Mutations in a nanobody designed against a ribonuclease P protein

Target, the ribonuclease P protein component from Chloroflexota: MHKKHRLRANADIERLRREGRSQAHPLLVILMLPNDREISRFGFAVGRRIGNAARRNQIKRRMREAVRHRLARQEVSSGWDVLLIARRPIAEASYQQVDEAIGLLLRRAKLVNEGLL

Starting nanobody: QVQLVESGGGLVQTGDSLRLSCAASGRTSGDYSMGWFRQAPGKERELVAAISKDGSNTYYADFAKGRFTISRDNAKNMLYLRMSSLKPEDTAVYYCAATSSTFTDIDPEEVVYWGQGTQVTVSS

Computed backbone of the complex, before any changes:
């Protein structure tokens, strides 16, 4: 995923966790808030209860890839900061299940470009 | 969306009691398990106590057992922490937290919403 689409600053993530709107799925939650940018940015949170450091990094990479291919296809609306928060069942999910969950959440949140559907 | 606002912190002496409050606004409190976390200078944020969506289940960290009581009032969208027998080591910023998890052993990364925190300082 391109650096321009990464949400990294702690202050921006903390603002999302104070002010954002959420959509929930059994595998993960998304938080979202409009930003003042021309592009959407994505962050990923995976808690310690989900697994060891290697497993948590693998889960982050899966979520990041699911977002990355949608961005490459211009399927995601611009101007949003989004945090993806893993829930514990994600540890047992396949990549396809994670990918489908992210697609569903982005659609429910109205973050999908209508012209490409 | 949910905003969490803590209050009730302050400077107290060893042995004193305090009651922390967390007001939740927006689409709120019955949809979330809730908890109190604390963070002392130079330390990671740690879970103090948690309570399930309907208030029927609670969790307490070992240091809080017997001294702290978590409760919630879903009609008023309030979360509370009554702290008694306070010690200098309880000095920290206390944060209100909400999660969509059904578990009460909440990890900080699982938290959906944080408050801005309220300072508790316990002097000798």
């Amino acid at each position: 995923m391109h650096k321009k689409h990464r949400l990294r600053a702690n202050a921006d993530i903390e603002r999302l966790r104070r002010e954002g709107r959420s959509q929930a799925h059994p595998l993960l939650v998304i938080l979202m808030l409009p930003n003042d940018r021309e592009i959407s940015r994505f962050g990923f949170a995976v808690g310690r209860r989900i697994g060891n450091a290697a497993r948590r990094n693998q889960i982050k990479r899966r979520m990041r890839e699911a977002v990355r291919h949608r961005l490459a296809r211009q399927e995601v609306s611009s101007g949003w900061d989004v945090l993806l928060i893993a829930r514990r069942p994600i540890a047992e999910a396949s990549y396809q299940q994670v990918d489908e969950a992210i697609g569903l959440l982005l659609r429910r949140a109205k973050l999908v470009n209508e012209g490409l559907l | 969306q949910v905003q969490l606002v803590e209050s009730g912190g302050g400077l107290v002496q060893t042995g004193d009691s305090l009651r922390l409050s967390c007001a939740a606004s927006g689409r709120t409190s019955g949809d979330y398990s809730m908890g109190w976390f604390r963070q002392a200078p130079g330390k990671e944020r740690e879970l103090v106590a948690a309570i399930s969506k309907d208030g029927s289940n609670t969790y307490y960290a070992d240091f809080a057992k017997g001294r702290f009581t978590i409760s919630r009032d879903n009609a008023k969208n309030m979360l509370y922490l009554r702290m008694s027998s306070l010690k200098p080591e309880d000095t920290a910023v206390y944060y209100c937290a909400a999660t969509s998890s059904t578990f009460t052993d909440i990890d900080p990364e699982e938290v959906v919403y944080w408050g801005q925190g309220t300072q508790v300082t316990v002097s000798s």

The target site was rich in arginine. It comprised helical residues (E14, R17, R18, E19, R48, R49, R88), strand residues (G20, R21, S22, A24, V29, L31, A45, I85, A86) and loop residues (V46, G47, R87). The nanobody approached it mainly through CDR3, with further contacts from CDR1 and the framework. Residues are numbered sequentially along each chain, without an antibody numbering scheme.

All structures, and all verdicts on whether binding rose or fell, came from computation rather than measurement. Each variant was compared with the parent sequence, the best design up to that point, and mutations always refer to the nanobody.

(1) Y32R+P108N was computed to be strongly unfavorable. In CDR1, Y32 had hydrogen-bonded to target S22, while P108 in CDR3 only grazed target R17 and R48. The variant could not be placed reliably on the target. Adding positive charge near a basic surface and removing a proline's restraint on the loop were both plausible causes.

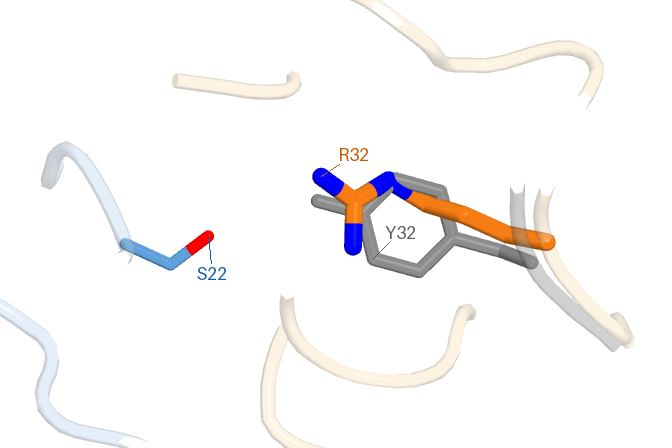
Y32R beside target S22, with the variant laid onto the parent's pose, the old side chain in gray, the new one in orange and target residues in blue. The close-ups each come from a single predicted structure, whose polar contacts are dashed; the description keeps to bonds found in a majority of the models.

(2) The CDR3 combination S100N+S101N+D105R+Y113V was computed to be unfavorable. D105 had formed salt bridges with target R49 and R88, whereas R105 put a like charge beside R49. Y113 had hydrogen-bonded to target S22 and the G20 backbone and rested against L31, but the short valine merely brushed target R17. These losses apparently outweighed new contacts elsewhere, including N100 against target V29 and R87 and a hydrogen bond from N101 to the target R88 backbone.

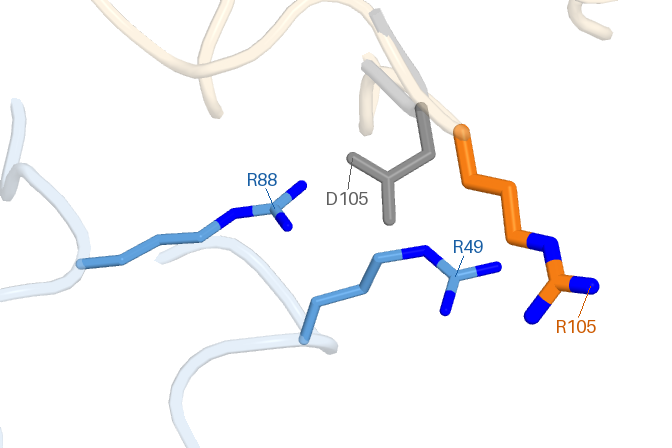
D105R with target R49 and R88.

(3) For V112E+Y113L, the computed effect was unfavorable. V112 in CDR3 had lain against target V29 and L31, and the glutamate lay against V29 and I85, bringing a charge onto a hydrophobic patch. L113, with neither ring nor hydroxyl, lost the tyrosine's hydrogen bonds and kept only marginal contact. Either mutation could have accounted for the result.

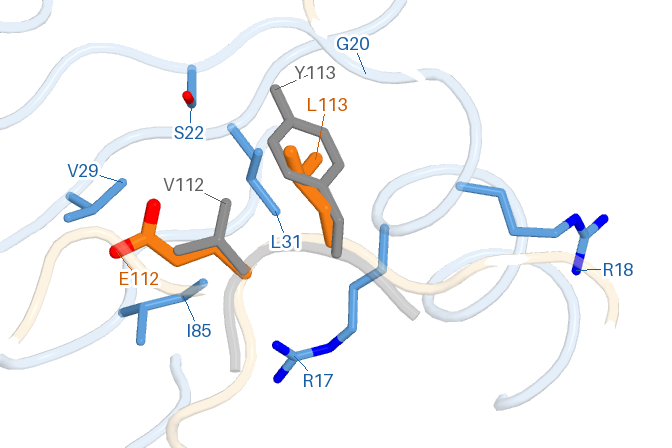
V112E+Y113L among target residues including G20, S22, V29, L31 and I85.

(4) T99S+S101Q was computed to be favorable and became the parent sequence. CDR3 position 99 made no lasting target contact before or after. S101 had made none either, but the longer glutamine lay along target R87 and R88 and hydrogen-bonded to the R88 backbone. Nanobody P108 and E109 also gained backbone hydrogen bonds to target R17. The glutamine's reach was the likelier source of the gain, although it was not tested alone.

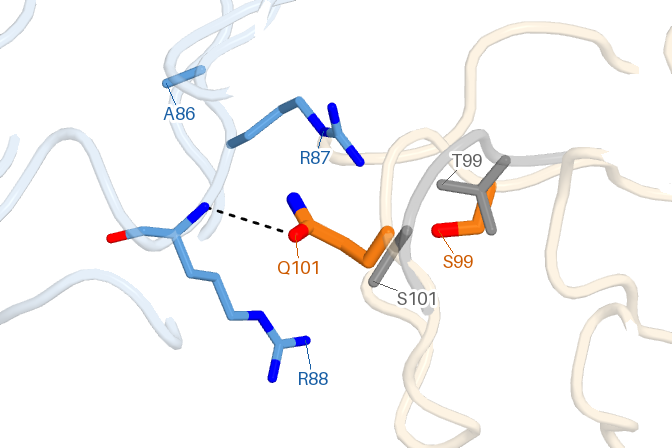
S101Q+T99S near target A86, R87 and R88.

(5) V111L+Y113K was computed to be highly unfavorable. V111 in CDR3 had hydrogen-bonded to target R17 through its backbone, and Y113 had engaged target S22 and L31. No dependable binding pose was found. Leucine could in principle preserve a backbone bond, so suspicion fell more on the lysine, which replaced an aromatic ring with a positive charge near target arginines.

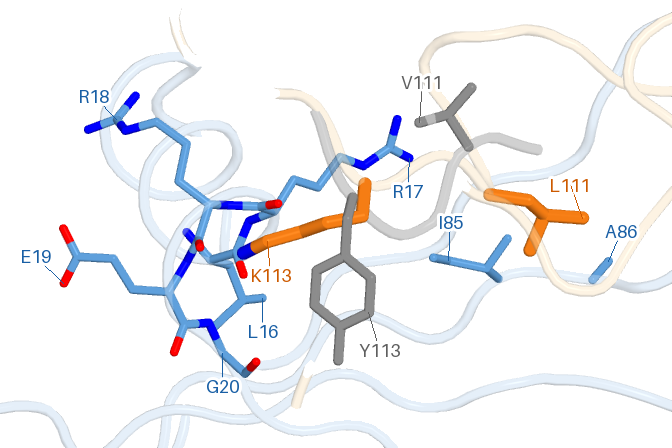
Y113K+V111L laid onto the parent's pose, near target R17, R18, E19 and G20.

(6) A strongly unfavorable result was computed for E109L+E110Y. In CDR3, E109 had contacted target G47 and made a backbone hydrogen bond to R17, and E110 had formed a salt bridge with target R88. The variant's position on the target was uncertain. Removing neighboring acidic side chains probably spoiled the loop's charge match with the site.

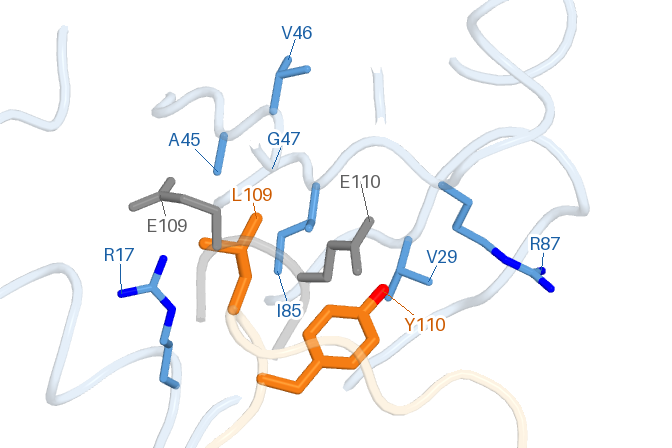
E109L+E110Y with target residues including R17, V46, G47 and R87.

(7) S100L+F103K was computed to be favorable and was carried forward. L100 kept the serine's backbone hydrogen bond to target R87, and K103, like the phenylalanine in the parent, only skimmed target R88. Nanobody Q101 no longer lay against target R87, and P108 lost its bond to target R17. The contacts therefore did not explain the improvement.

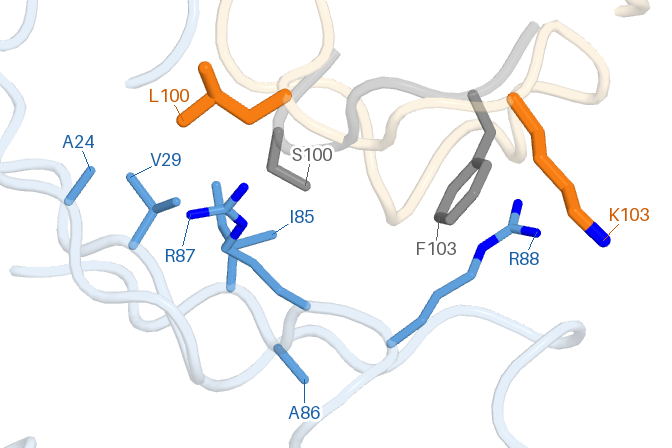
S100L+F103K with target residues including A24, V29, R87 and R88.

(8) D107N+E110Y was computed to be very unfavorable. D107 in CDR3 had sat against target G47 and hydrogen-bonded to the R48 backbone, while E110 paired with target R88. The model gave no trustworthy pose. As in variant 6, the loop had lost negative charge, including that of E110, which likely weakened its attraction to the arginines.

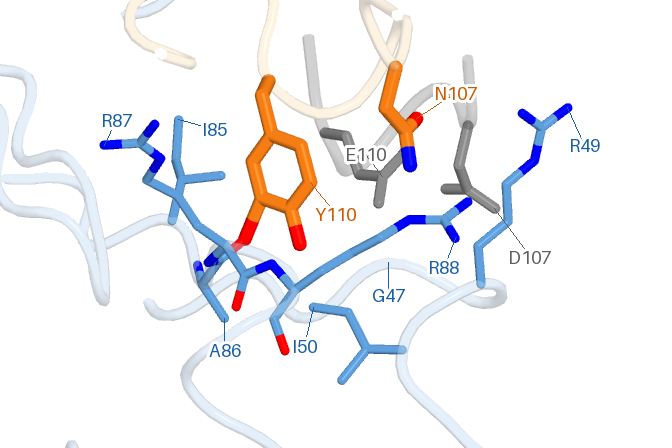
E110Y+D107N near target G47, R49, R87 and R88.

(9) Though chemically conservative, D107N+V112I was computed to be strongly unfavorable. I112 covered target V29 and L31 as valine had, and nanobody Y113 regained its bond to the target G20 backbone. N107, however, lost the hydrogen bond to the target R48 backbone and only grazed G47, R48 and R49. This pointed to the aspartate's charge as important, since a carboxylate generally accepts hydrogen bonds more strongly than an amide of similar size.

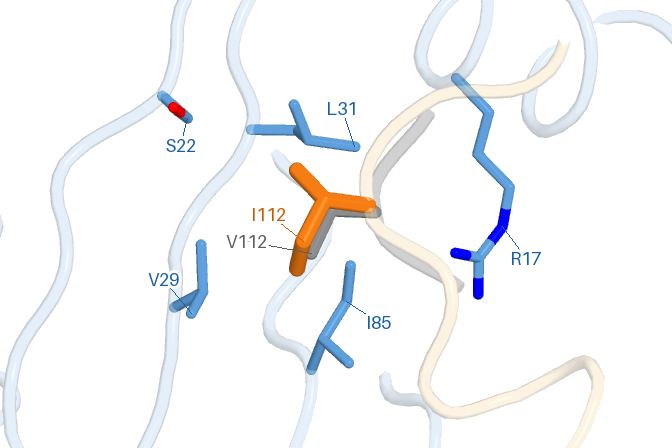
V112I with target residues including V29, L31 and I85.

(10) Y32W+L100W+D105T+E109W was computed to be highly unfavorable. In the parent, Y32 lightly touched target S22, L100 made a backbone bond to target R87, D105 paired with target R49 and R88, and E109 lay against target G47. No credible pose remained. Lost acidic groups and added tryptophan bulk could each have contributed.

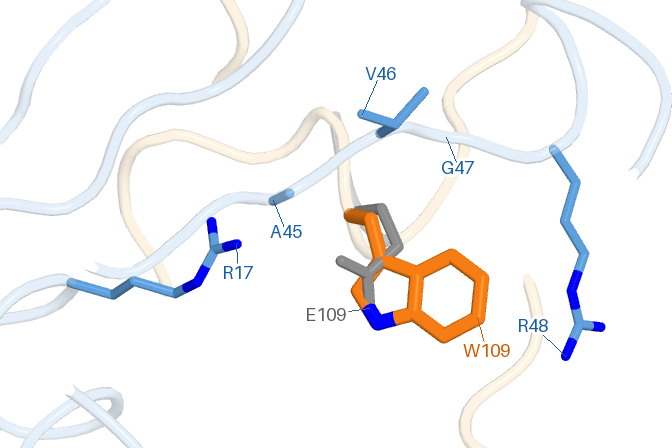
E109W near target R17, A45, V46, G47 and R48.

(11) The computed effect of D107N+V112P was strongly unfavorable. D107 had held the target R48 backbone and V112 had covered target V29 and L31, but the variant could not be positioned with confidence. Beyond the loss of the aspartate, proline may have distorted the backbone between nanobody V111 and Y113, both of which bonded to the target.

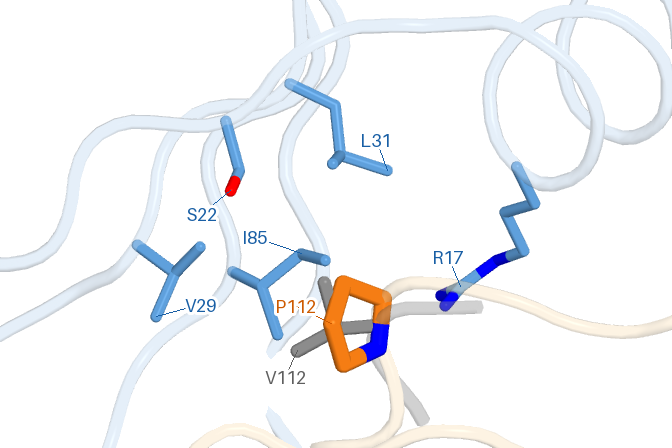
V112P with target residues including R17, V29, L31 and I85.

(12) Q101D+D107W+V111R+V112I was computed to be very unfavorable. In the parent, Q101 brushed target R88, D107 engaged target G47 and R48, V111 bonded to target R17, and V112 met target V29 and L31. The variant had no reliable pose. A bulky ring in place of D107 and an arginine near target R17 were the likeliest liabilities, and the added acid at 101 did not rescue them.

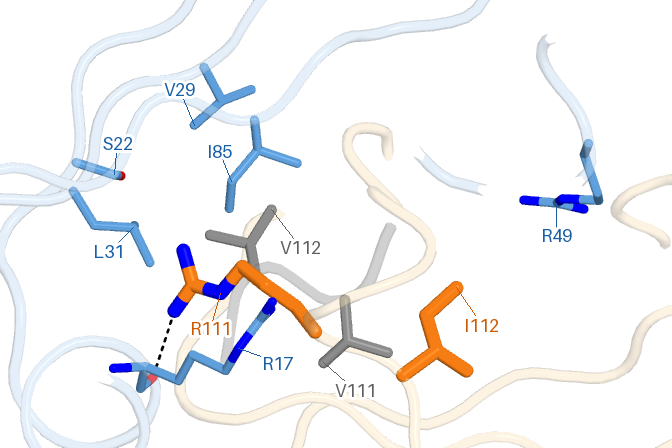
V111R+V112I with target residues including R17, V29, L31 and R49.

(13) T28G+S33V+T102D+T104P was computed to be favorable and became the parent sequence. None of the original residues, in CDR1 (28, 33) or CDR3 (102, 104), had persistent target contact, and among the replacements only D102 grazed the target, at R87. Elsewhere, nanobody Q101 and Y113 regained hydrogen bonds to the backbones of target R88 and G20, respectively, and E110 settled against target G47. The benefit may have been indirect, with proline steadying CDR3 and aspartate improving the charge match, but no mutation was isolated.

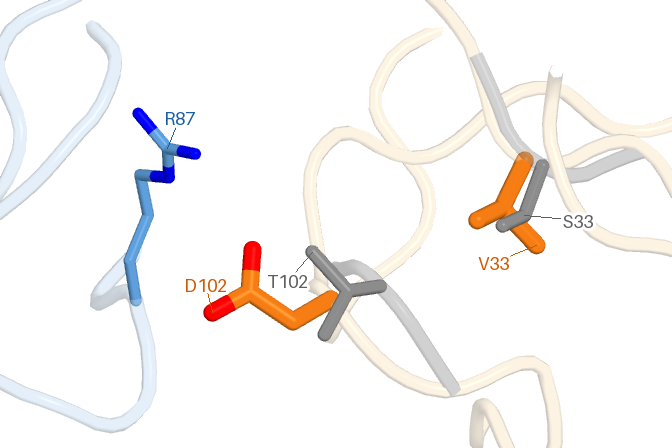
T102D+S33V with target R87.

(14) L100F+Y113W was computed to be unfavorable. L100 by now rested on target V29, and phenylalanine extended that contact to target A24 and R87 while keeping the backbone bond. W113 retained the bond to the target G20 backbone and the contact with L31, but lay against S22 without hydrogen-bonding to it. The larger rings apparently did not make up for the missing tyrosine hydroxyl.

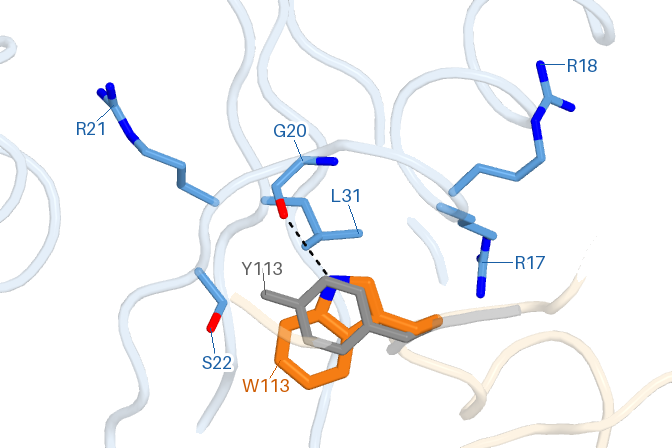
Y113W with target residues including G20, S22 and L31.

(15) Computation rated Y32T+Q101W+D105E+P108Q as strongly unfavorable. T32 lost the tyrosine's faint contact with target S22, and Q108, like proline, only grazed target R17. W101 lay against target R88 but gave up the glutamine's hydrogen bond to its backbone. E105 kept the backbone bonds and the salt bridge with target R49 but lost that with R88, suggesting that side-chain length mattered as well as charge. Nanobody V112 gained contact with target I85, while E110 left target G47 and Y113 lost its bond to target G20.

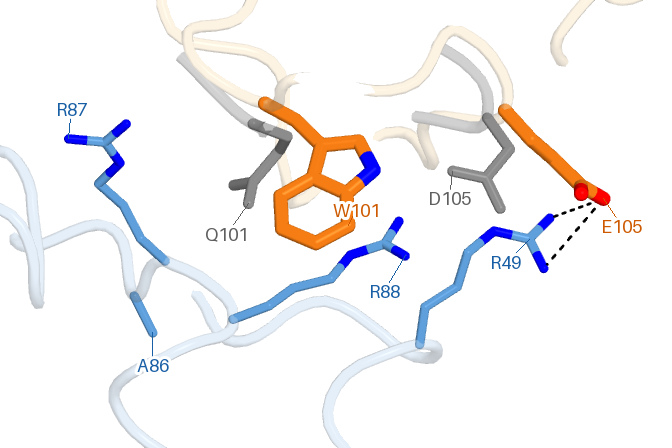
D105E+Q101W with target R49, A86, R87 and R88.

(16) D107W+Y113D was computed to be highly unfavorable. It replaced both the aspartate at target G47 and R48 and the tyrosine at target G20, S22 and L31, and no convincing pose was obtained. Net charge was unchanged, which suggested that the placement of acidic and aromatic groups mattered beyond the total charge.

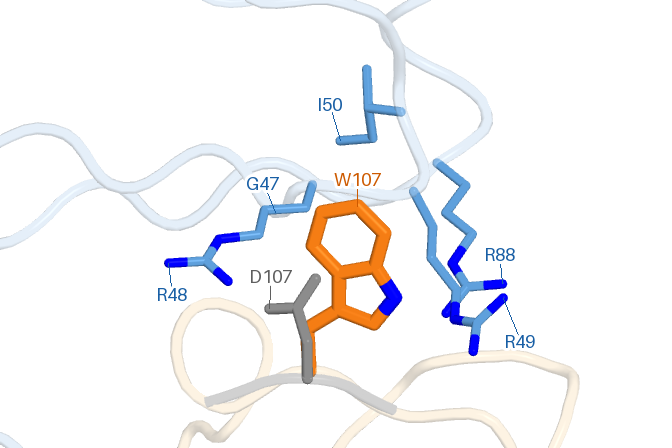
D107W laid onto the parent's pose, near target G47, R48, R49, I50 and R88.

The best design was variant 13, which carried T28G+S33V+T99S+S100L+S101Q+T102D+F103K+T104P. It was computed to be much more favorable than the starting nanobody, and its interface was predicted with confidence.

Final nanobody: QVQLVESGGGLVQTGDSLRLSCAASGRGSGDYVMGWFRQAPGKERELVAAISKDGSNTYYADFAKGRFTISRDNAKNMLYLRMSSLKPEDTAVYYCAASLQDKPDIDPEEVVYWGQGTQVTVSS

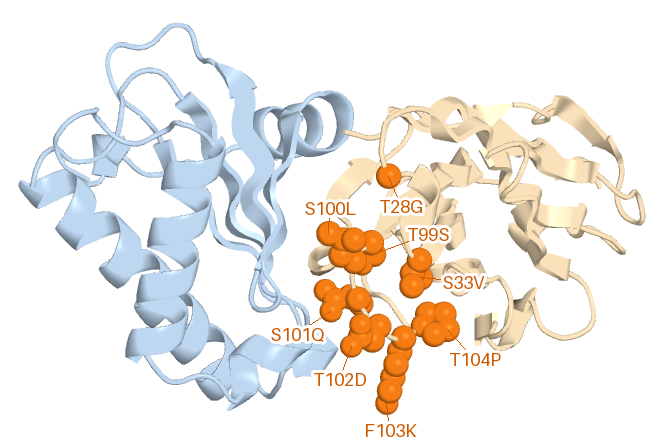
The final complex, with the target in pale blue, the nanobody in pale orange and side chains that differ from the start as orange spheres.

The predictions favored an acidic CDR3 with precisely placed side chains: aspartate at 105 for target R49 and R88, aspartate at 107 for target G47 and the R48 backbone, and glutamates at 109 and 110, near target A45 and V46 and paired with R88, respectively. On the target's strands they favored a small hydrophobic residue at 112 over V29 and L31, and tyrosine at 113 to combine contact with L31 and hydrogen bonds to G20 and S22. Leucine at 100 and glutamine at 101 suited the surface around target V29, R87 and R88. Backbone bonds from nanobody E109, V111 and W114 held target R17, and framework Q1 and Q116 lay against target R21 and R18.

Because mutations were always combined, these preferences remain inferences. The predictions argued against removing the interface acids, lengthening D105, replacing Y113, or crowding the contact positions with large aromatics or positive charges. Gains came instead from positions whose side chains had made little or no contact with the target, chiefly 99 to 104, where even a lysine was tolerated at 103.